Client: The target is a bacterial STAS/SEC14 domain-containing protein.

Target sequence: MMKEELVRIDKSKNRIYLYLEGFMDVDRARKLHDAYKEAISQCTPGFTVVTFAEDYKPGTPEVQELLRKMAKMAEHAGCRKVARVVGKTPLGGMQINRIVKSQATYPSRHFATAEEADAYLDSGEDE

Starting minibinder: MSEQDREDLALIRQLERSLRETFRYWARHAGSGDPVELFEPFLEMAAEDSRDLAEYIRERRRQ

Backbone model:
């Protein structure tokens, strides 16, 4: 079950894998926020993030505020760019995208698969 | 109705279902708070999602 795996780090790539699937209550959002903060501390400026959001369901206002703090935290720590895995539907990740764009300037793009997301982050491309 | 129209309507119906599921989840997990304080943020989110989907559909039709 994805609830146990909130955040994963690949230090060799300076990359964080973030799991946002399903409906998230406030307690899980707080745990995710704290795990992300810890993961960022283990990376260096210029880190990249893959966000798994294919089955993400829009969070309540309190959950949204925690996601805003996470986006701000990544911006402050020097996040270079983010790839969100949302599947093929344009509906995936709408809330997350709006939150990130409101809080951060790093590029973020949507992909159908994790393989495409990693390839985007592995490249040196600007957007 | 064109095939593009059918595809676009299917996306609109998918959004409607997602919004209904979301509000039911929020209402169940809101605790004892004021229902109006929950409903107003939901309406705002629904409007934002609807605008985003409309723009996606417009952009696809230009291609």
């Amino acid at each position: 079950m994805m609830k146990e795996e909130l955040v994963r780090i690949d230090k060799s790539k300076n990359r964080i894998y973030l799991y946002l699937e399903g409906f998230m209550d406030v307690d899980r959002a707080r745990k995710l926020h704290d795990a992300y903060k810890e993961a960022i501390s283990q990376c260096t400026p210029g880190f990249t993030v893959v966000t798994f959001a294919e089955d993400y369901k829009p969070g309540t206002p309190e959950v949204q505020e925690l996601l805003r703090k996470m986006a701000k935290m990544a911006e402050h720590a020097g996040c270079r760019k983010v790839a969100r895995v949302v599947g093929k539907t344009p509906l995936g990740g709408m809330q997350i995208n709006r939150i990130v764009k409101s809080q951060a300037t790093y590029p973020s793009r949507h992909f159908a698969t994790a393989e495409e997301a990693d390839a985007y982050l592995d490249s040196g491309e600007d957007e | 109705m064109s095939e593009q129209d059918r595809e676009d309507l299917a996306l609109i119906r998918q959004l409607e279902r997602s919004l209904r599921e979301t509000f039911r989840y929020w209402a169940r997990h809101a605790g004892s708070g004021d229902p109006v304080e929950l409903f107003e943020p939901f309406l705002e989110m629904a409007a934002e999602d609807s605008r985003d989907l409309a723009e996606y559909i417009r952009e696809r039709r230009r291609q």

Consultant: All the structures and outcomes here are computed predictions, not measurements.

Client: The first candidate gives the binder tyrosine in place of both Trp26 and Leu38, and lysine in place of Asp49. What happens?

Consultant: Trp26 hydrogen-bonds to the backbone of target Pro58 and covers Gly59, Thr60 and Pro61, which Leu38 grazes. Asp49 meets target Met94 and forms a salt bridge with Arg98. The candidate scores far below the starting design, which remains the incumbent, and has no reliable placement. Tyrosine may not reproduce tryptophan's hydrogen bond, and lysine could repel Arg98, but the effects are inseparable.

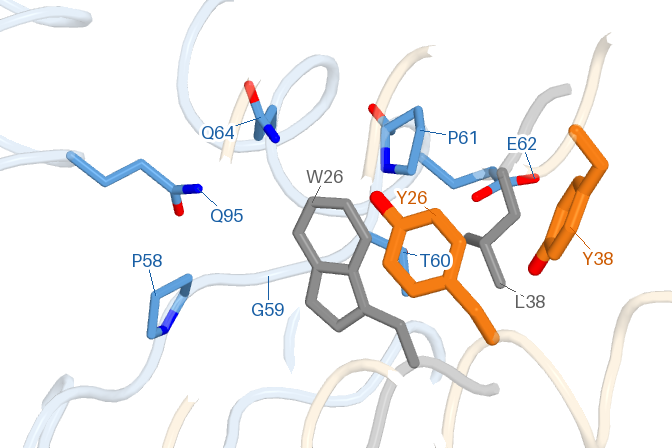
Tyrosines replacing binder Trp26 and Leu38 near target Pro58 to Pro61, with old side chains gray, new ones orange and target residues blue. In every panel, a dashed line is a polar contact in that particular model; only those that persist from model to model count as bonds in the text.

Client: What about proline in place of Glu48 and phenylalanine in place of Tyr56?

Consultant: Glu48 also pairs with target Arg98, while Tyr56 rests against target Pro90. These replacements are predicted to diminish binding sharply, and the binding arrangement becomes uncertain. Proline removes the charge and probably disrupts the binder's second helix; phenylalanine lacks only a hydroxyl.

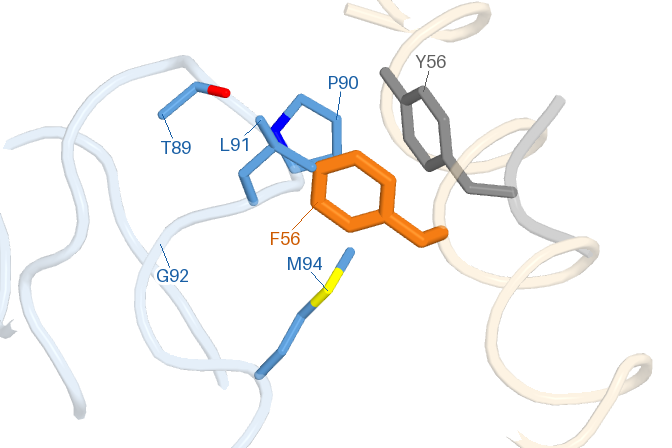
Phenylalanine replacing binder Tyr56, overlaid on the earlier pose near target Pro90 and Met94.

Client: And valine in place of Thr22, leucine in place of Trp26 and tryptophan in place of Glu48?

Consultant: Thr22 and Trp26 both engage target Pro58, and Glu48 reaches target Arg98. The result falls far below the incumbent, without a trustworthy pose. Leucine has neither a broad ring nor a side-chain hydrogen-bond donor, so the hold on that target loop may suffer, alongside the loss of Glu48's charge.

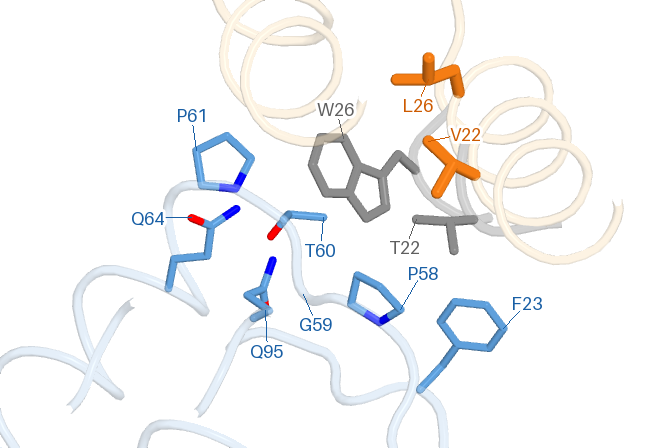
Leucine and valine replacing binder Trp26 and Thr22, overlaid on the earlier pose beside target Pro58 to Pro61.

Client: Suppose we put lysine in place of Tyr25 and glutamate in place of both Leu38 and Tyr56?

Consultant: Those residues meet target Phe23, Pro61 and Pro90 respectively, Leu38 only lightly. Predicted binding is greatly diminished, with no dependable docking. All three partners are nonpolar and would offer charged groups little compensation for leaving water.

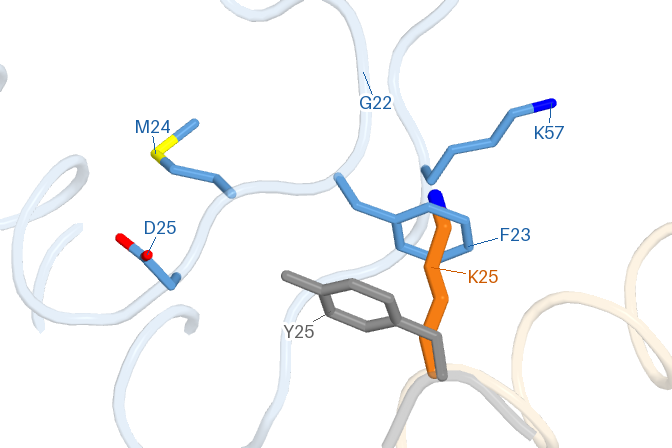
Lysine replacing binder Tyr25, overlaid on the earlier pose near target Phe23 and Lys57.

Client: How do alanine in place of Leu53 and serine in place of Tyr56 fare?

Consultant: Leu53 and Tyr56 cover neighboring target residues, Leu91 and Pro90. This candidate scores far below the incumbent, and its position on the target is unresolved. Such short side chains probably leave that hydrophobic patch exposed.

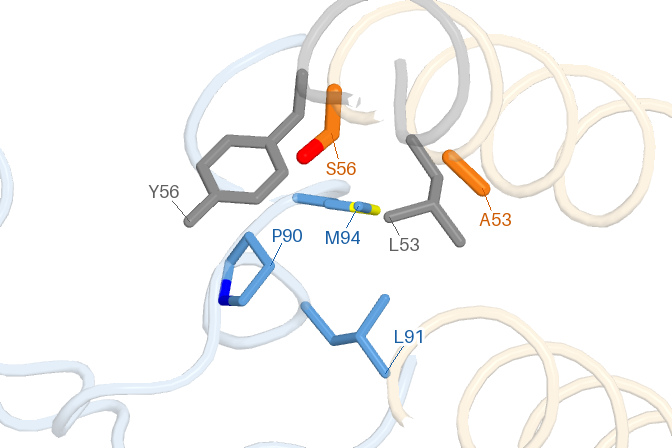
Alanine and serine replacing binder Leu53 and Tyr56, overlaid on the earlier pose by target Pro90, Leu91 and Met94.

Client: What of lysine in place of Leu15 with tryptophan in place of Tyr56?

Consultant: Leu15 reaches target Leu91 from the first helix, and Tyr56 reaches target Pro90 from the second. The pair is predicted to diminish binding heavily, leaving no convincing arrangement. Lysine brings charge to an oily surface, and tryptophan may be too bulky; either could be responsible.

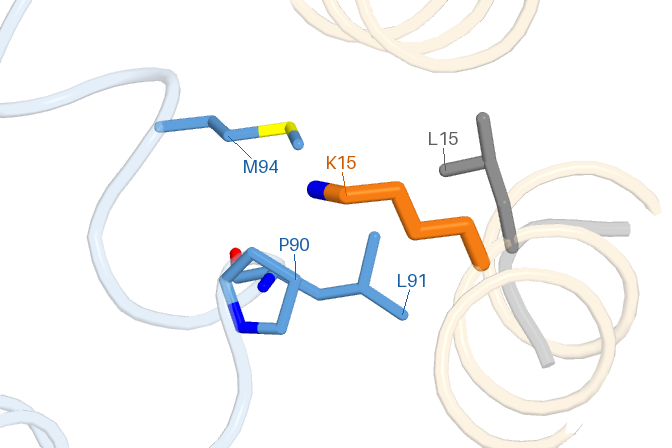
Lysine replacing binder Leu15, overlaid on the earlier pose near target Pro90, Leu91 and Met94.

Client: Next, isoleucine in place of Glu21 and arginine in place of Tyr25?

Consultant: Both original residues touch target Phe23, and Glu21 forms a salt bridge with target Lys57. The candidate scores below the incumbent, and its pose is unreliable. Exchanging a negative charge for a nearby positive one plausibly sits badly with Lys57, and an aromatic partner for Phe23 disappears too.

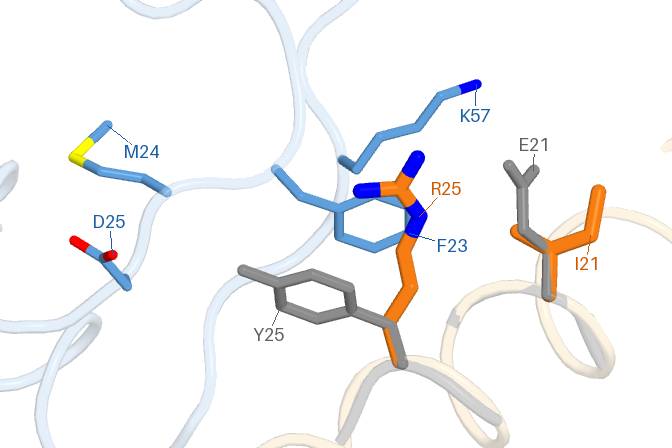
Isoleucine and arginine replacing binder Glu21 and Tyr25, overlaid on the earlier pose by target Phe23 and Lys57.

Client: How about alanine in place of Pro41, phenylalanine in place of Met45 and threonine in place of Asp49?

Consultant: Pro41 contacts target Pro61, Met45 contacts Pro58, and Asp49 contacts Met94 and Arg98. Together the replacements are predicted to boost binding greatly, making this the new incumbent.

Ala41 only brushes Pro61, Phe45 spans Pro58 and target Gln95, and Thr49 also meets Gln95. Binder Gln14 trades its contact with target Leu91 for a hydrogen bond to Thr89, Glu21 lies closer against target Lys57, and Tyr25 gains target Thr60. The salt bridges from positions 48 and 49 to Arg98 both vanish, so the gain evidently does not need them. The ring may fill the interface better, and removing proline may steady the helix, but no replacement earns the credit alone.

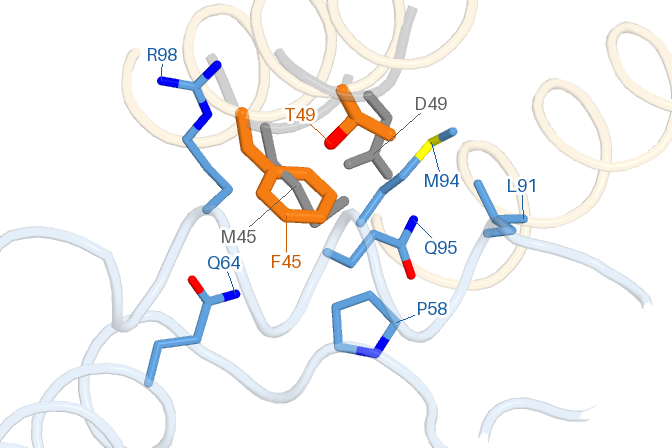
Phenylalanine and threonine replacing binder Met45 and Asp49 near target Pro58, Gln95 and Arg98.

Client: Building on that, aspartate in place of Ser32 and serine in place of Thr49?

Consultant: Ser32 sits in a binder loop without lasting target contact, and Thr49 leans on target Gln95. This one scores above the incumbent and succeeds it, so both replacements carry forward. Asp32 stays clear of the target, and Ser49 only skims Gln95. Those contacts do not explain the gain, though unbranched serine might fit the helix more easily.

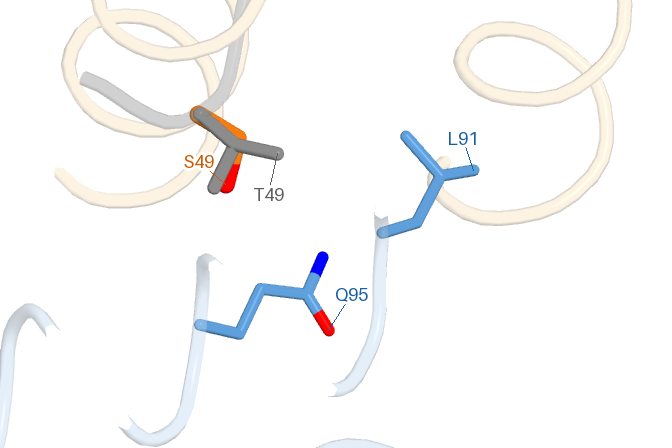
Serine replacing binder Thr49 near target Leu91 and Gln95.

Client: What about glutamine in place of Ser18 and glycine in place of Ala46?

Consultant: Ser18 lightly touches target Leu91 and Gln95; Ala46 has no regular target partner. The prediction is for diminished binding. Gln18 reaches target Thr89, Pro90 and Leu91, hydrogen-bonding to Leu91's backbone, yet binder Leu11, Phe45 and Leu53 lose target Pro90, Gln64 and Leu91 respectively. The longer side chain may gain contacts by displacing its neighbors, and glycine could loosen the helix.

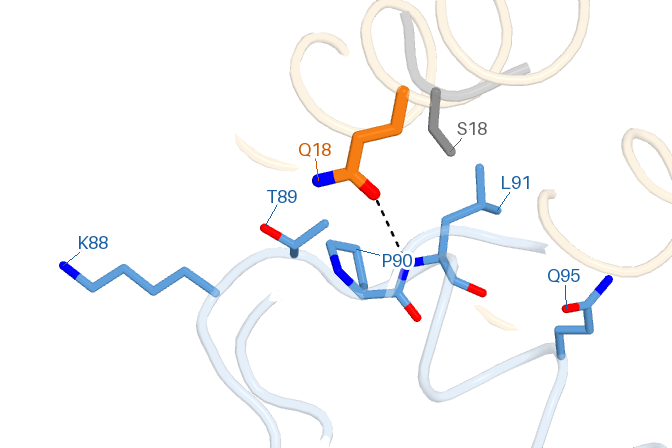
Glutamine replacing binder Ser18 beside target Thr89, Pro90 and Leu91.

Client: And methionine in place of Glu21 with isoleucine in place of Leu38?

Consultant: Glu21 lies against target Phe23 and Lys57, pairing with the lysine's charge, and Leu38 now rests on target Pro61. The candidate lands far below the incumbent. Met21 keeps just a faint touch on Phe23, and Ile38 has no consistent contact. The missing salt bridge and the altered branching at 38 could both contribute.

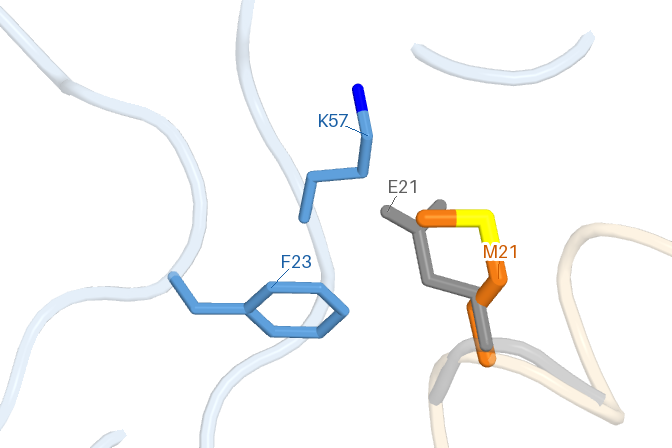
Methionine replacing binder Glu21 near target Phe23 and Lys57.

Client: What comes of alanine in place of Gln14, aspartate in place of Glu21 and phenylalanine in place of Ala41?

Consultant: Gln14 hydrogen-bonds to target Thr89, Glu21 engages Phe23 and Lys57, and Ala41 grazes Pro61. The combination is predicted to diminish binding severely. Phe41 meets target Pro61 and Gln64, but Ala14 loses the hydrogen bond and Asp21 loses the salt bridge. Aspartate retains the charge, so reach appears to matter as well.

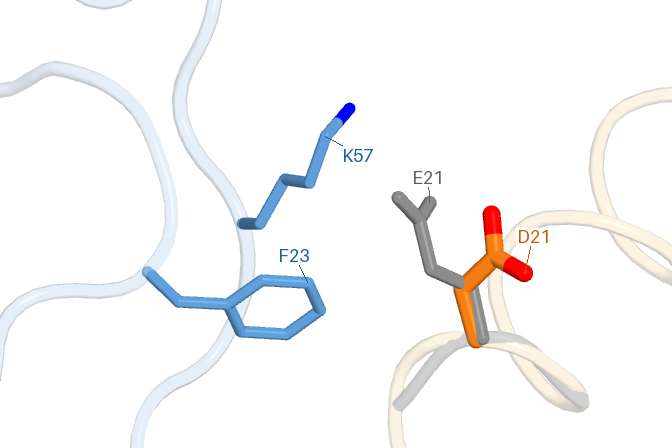
Aspartate replacing binder Glu21 near target Phe23 and Lys57.

Client: Then isoleucine in place of Leu15 and alanine in place of Glu21?

Consultant: Leu15 sits against target Leu91, and Glu21 against Phe23 and Lys57. This scores far below the incumbent. Ile15 touches target Pro90 as well as Leu91, but binder Leu11 and Leu53 slip off that patch, and Ala21 cannot reach Lys57. Every candidate replacing Glu21 does worse, suggesting its salt bridge matters, although each carries other replacements.

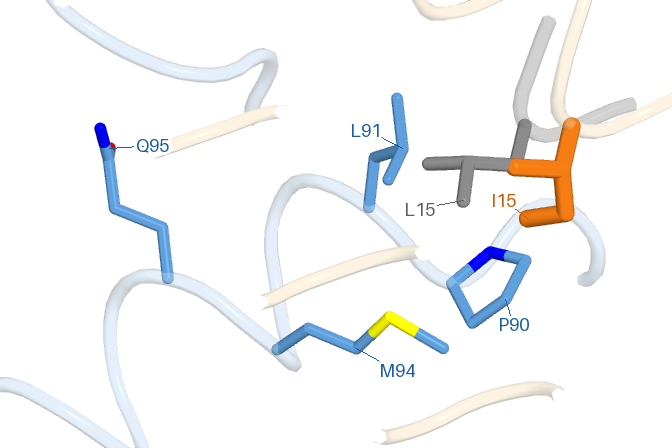
Isoleucine replacing binder Leu15 beside target Pro90 and Leu91.

Client: Consider lysine in place of Gln14, asparagine in place of His29 and glycine in place of Ala46.

Consultant: Gln14 has its hydrogen bond to target Thr89, His29 brushes target Thr60, and Ala46 makes no sustained contact. The candidate scores about level with the incumbent, which stays. Lys14 lies against Thr89 without the hydrogen bond, Asn29 still brushes Thr60, and Gly46 remains uninvolved. That bond seems dispensable when a long side chain keeps the contact.

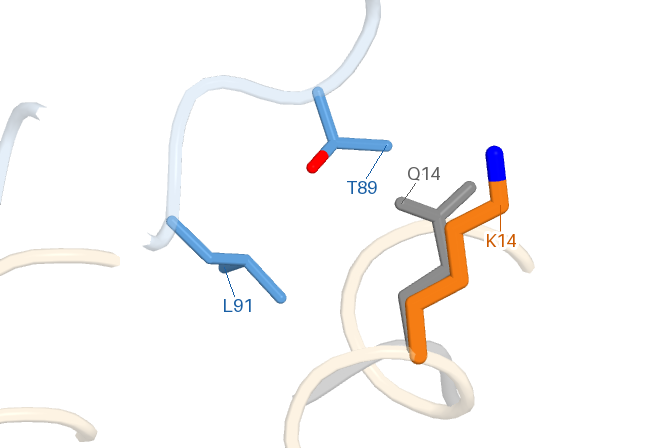
Lysine replacing binder Gln14 near target Thr89 and Leu91.

Client: What about glycine in place of Asp52 and valine in place of Leu53?

Consultant: Asp52 supplies the remaining salt bridge to target Arg98, and Leu53 covers target Leu91 and Met94. Predicted binding diminishes steeply. Gly52 loses the bridge, and Val53 hardly reaches either hydrophobic partner. A new hydrogen bond from binder Ser18 to target Gln95 apparently cannot compensate, and both replacements may also weaken the helix.

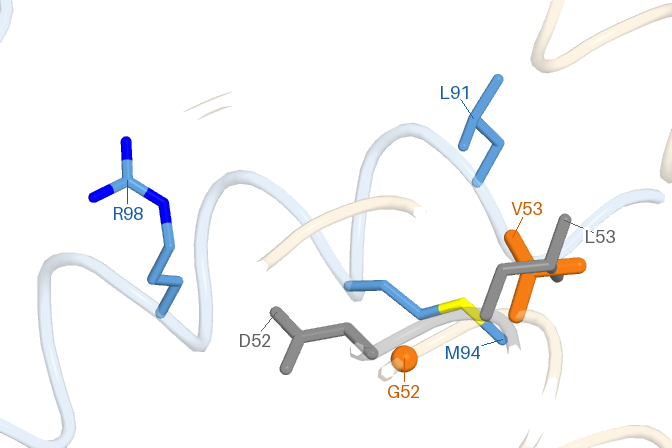
Glycine and valine replacing binder Asp52 and Leu53 near target Leu91, Met94 and Arg98.

Client: And serine in place of Leu43 with threonine in place of Ser49?

Consultant: Leu43 has no stable target contact, and Ser49 skims target Gln95. The candidate comes in below the incumbent. The new residues' contacts are much the same, though binder Phe45 loses target Gln64. This fits a preference for serine at 49, but losing Leu43 could instead destabilize the binder itself.

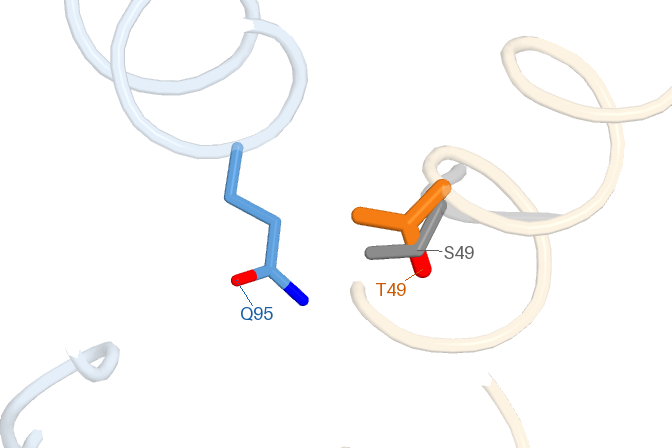
Threonine replacing binder Ser49 beside target Gln95.

Client: How does glutamine in place of Ser18 do with asparagine in place of His29?

Consultant: Ser18 lightly meets target Leu91 and Gln95, and His29 target Thr60. The pair is predicted to diminish binding. Asn29 keeps its slight contact and Gln18 presses against Leu91, while binder Leu11, Leu15 and Phe45 lose target Pro90, Leu91 and Gln64 respectively. Binder Glu48 regains its bridge to target Arg98, to no net benefit. Since Asn29 and Gly46 both appear in the level-scoring candidate, Gln18 is the likelier cause of both setbacks involving it.

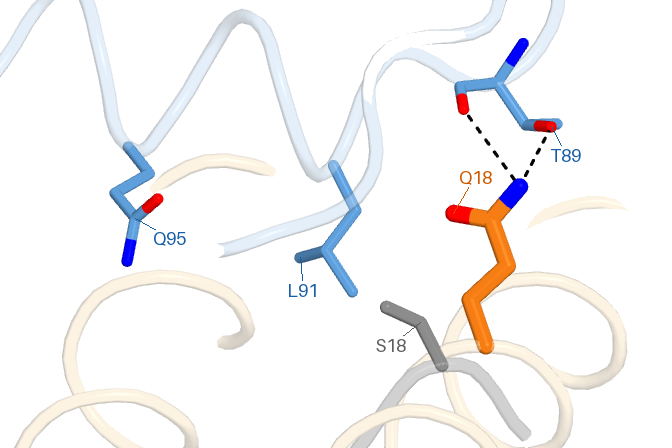
Glutamine replacing binder Ser18 near target Thr89, Leu91 and Gln95.

Client: Which design is best overall?

Consultant: The one carrying Asp32, Ala41, Phe45 and Ser49. It scores far above the start, and its interface is confidently predicted.

Final sequence: MSEQDREDLALIRQLERSLRETFRYWARHAGDGDPVELFEAFLEFAAESSRDLAEYIRERRRQ

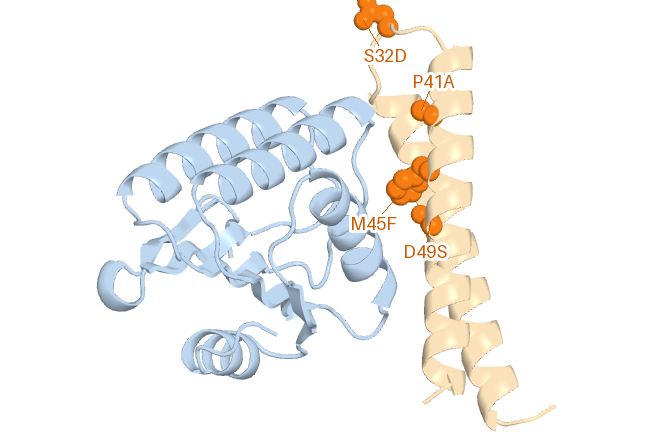
The final complex, with the target pale blue, the binder pale orange and side chains differing from the start as orange spheres.

Client: What does this target want from a binder?

Consultant: The predictions favor hydrophobic cover over two regions. Around target Pro58 to Pro61, that means binder Thr22, Leu38, Trp26 with its hydrogen bonds to the target backbone, and Phe45, which extends to target Gln64 and Gln95. Over target Pro90, Leu91 and Met94, it means binder Leu11, Leu15, Leu53 and Tyr56. Binder Tyr25 adds a ring against target Phe23 and Thr60.

They also favor acidic side chains that reach the target's positive charges: Glu21 for Lys57 and Asp52 for Arg98. Small residues suit binder positions 18, 41 and 49, while 14 appears to accept either glutamine or lysine.

The predictions argue against charging or shrinking the main hydrophobic contacts, shortening or neutralizing Glu21, crowding position 18, and putting proline in the second helix. Because every candidate combines replacements, each single-position preference remains an inference.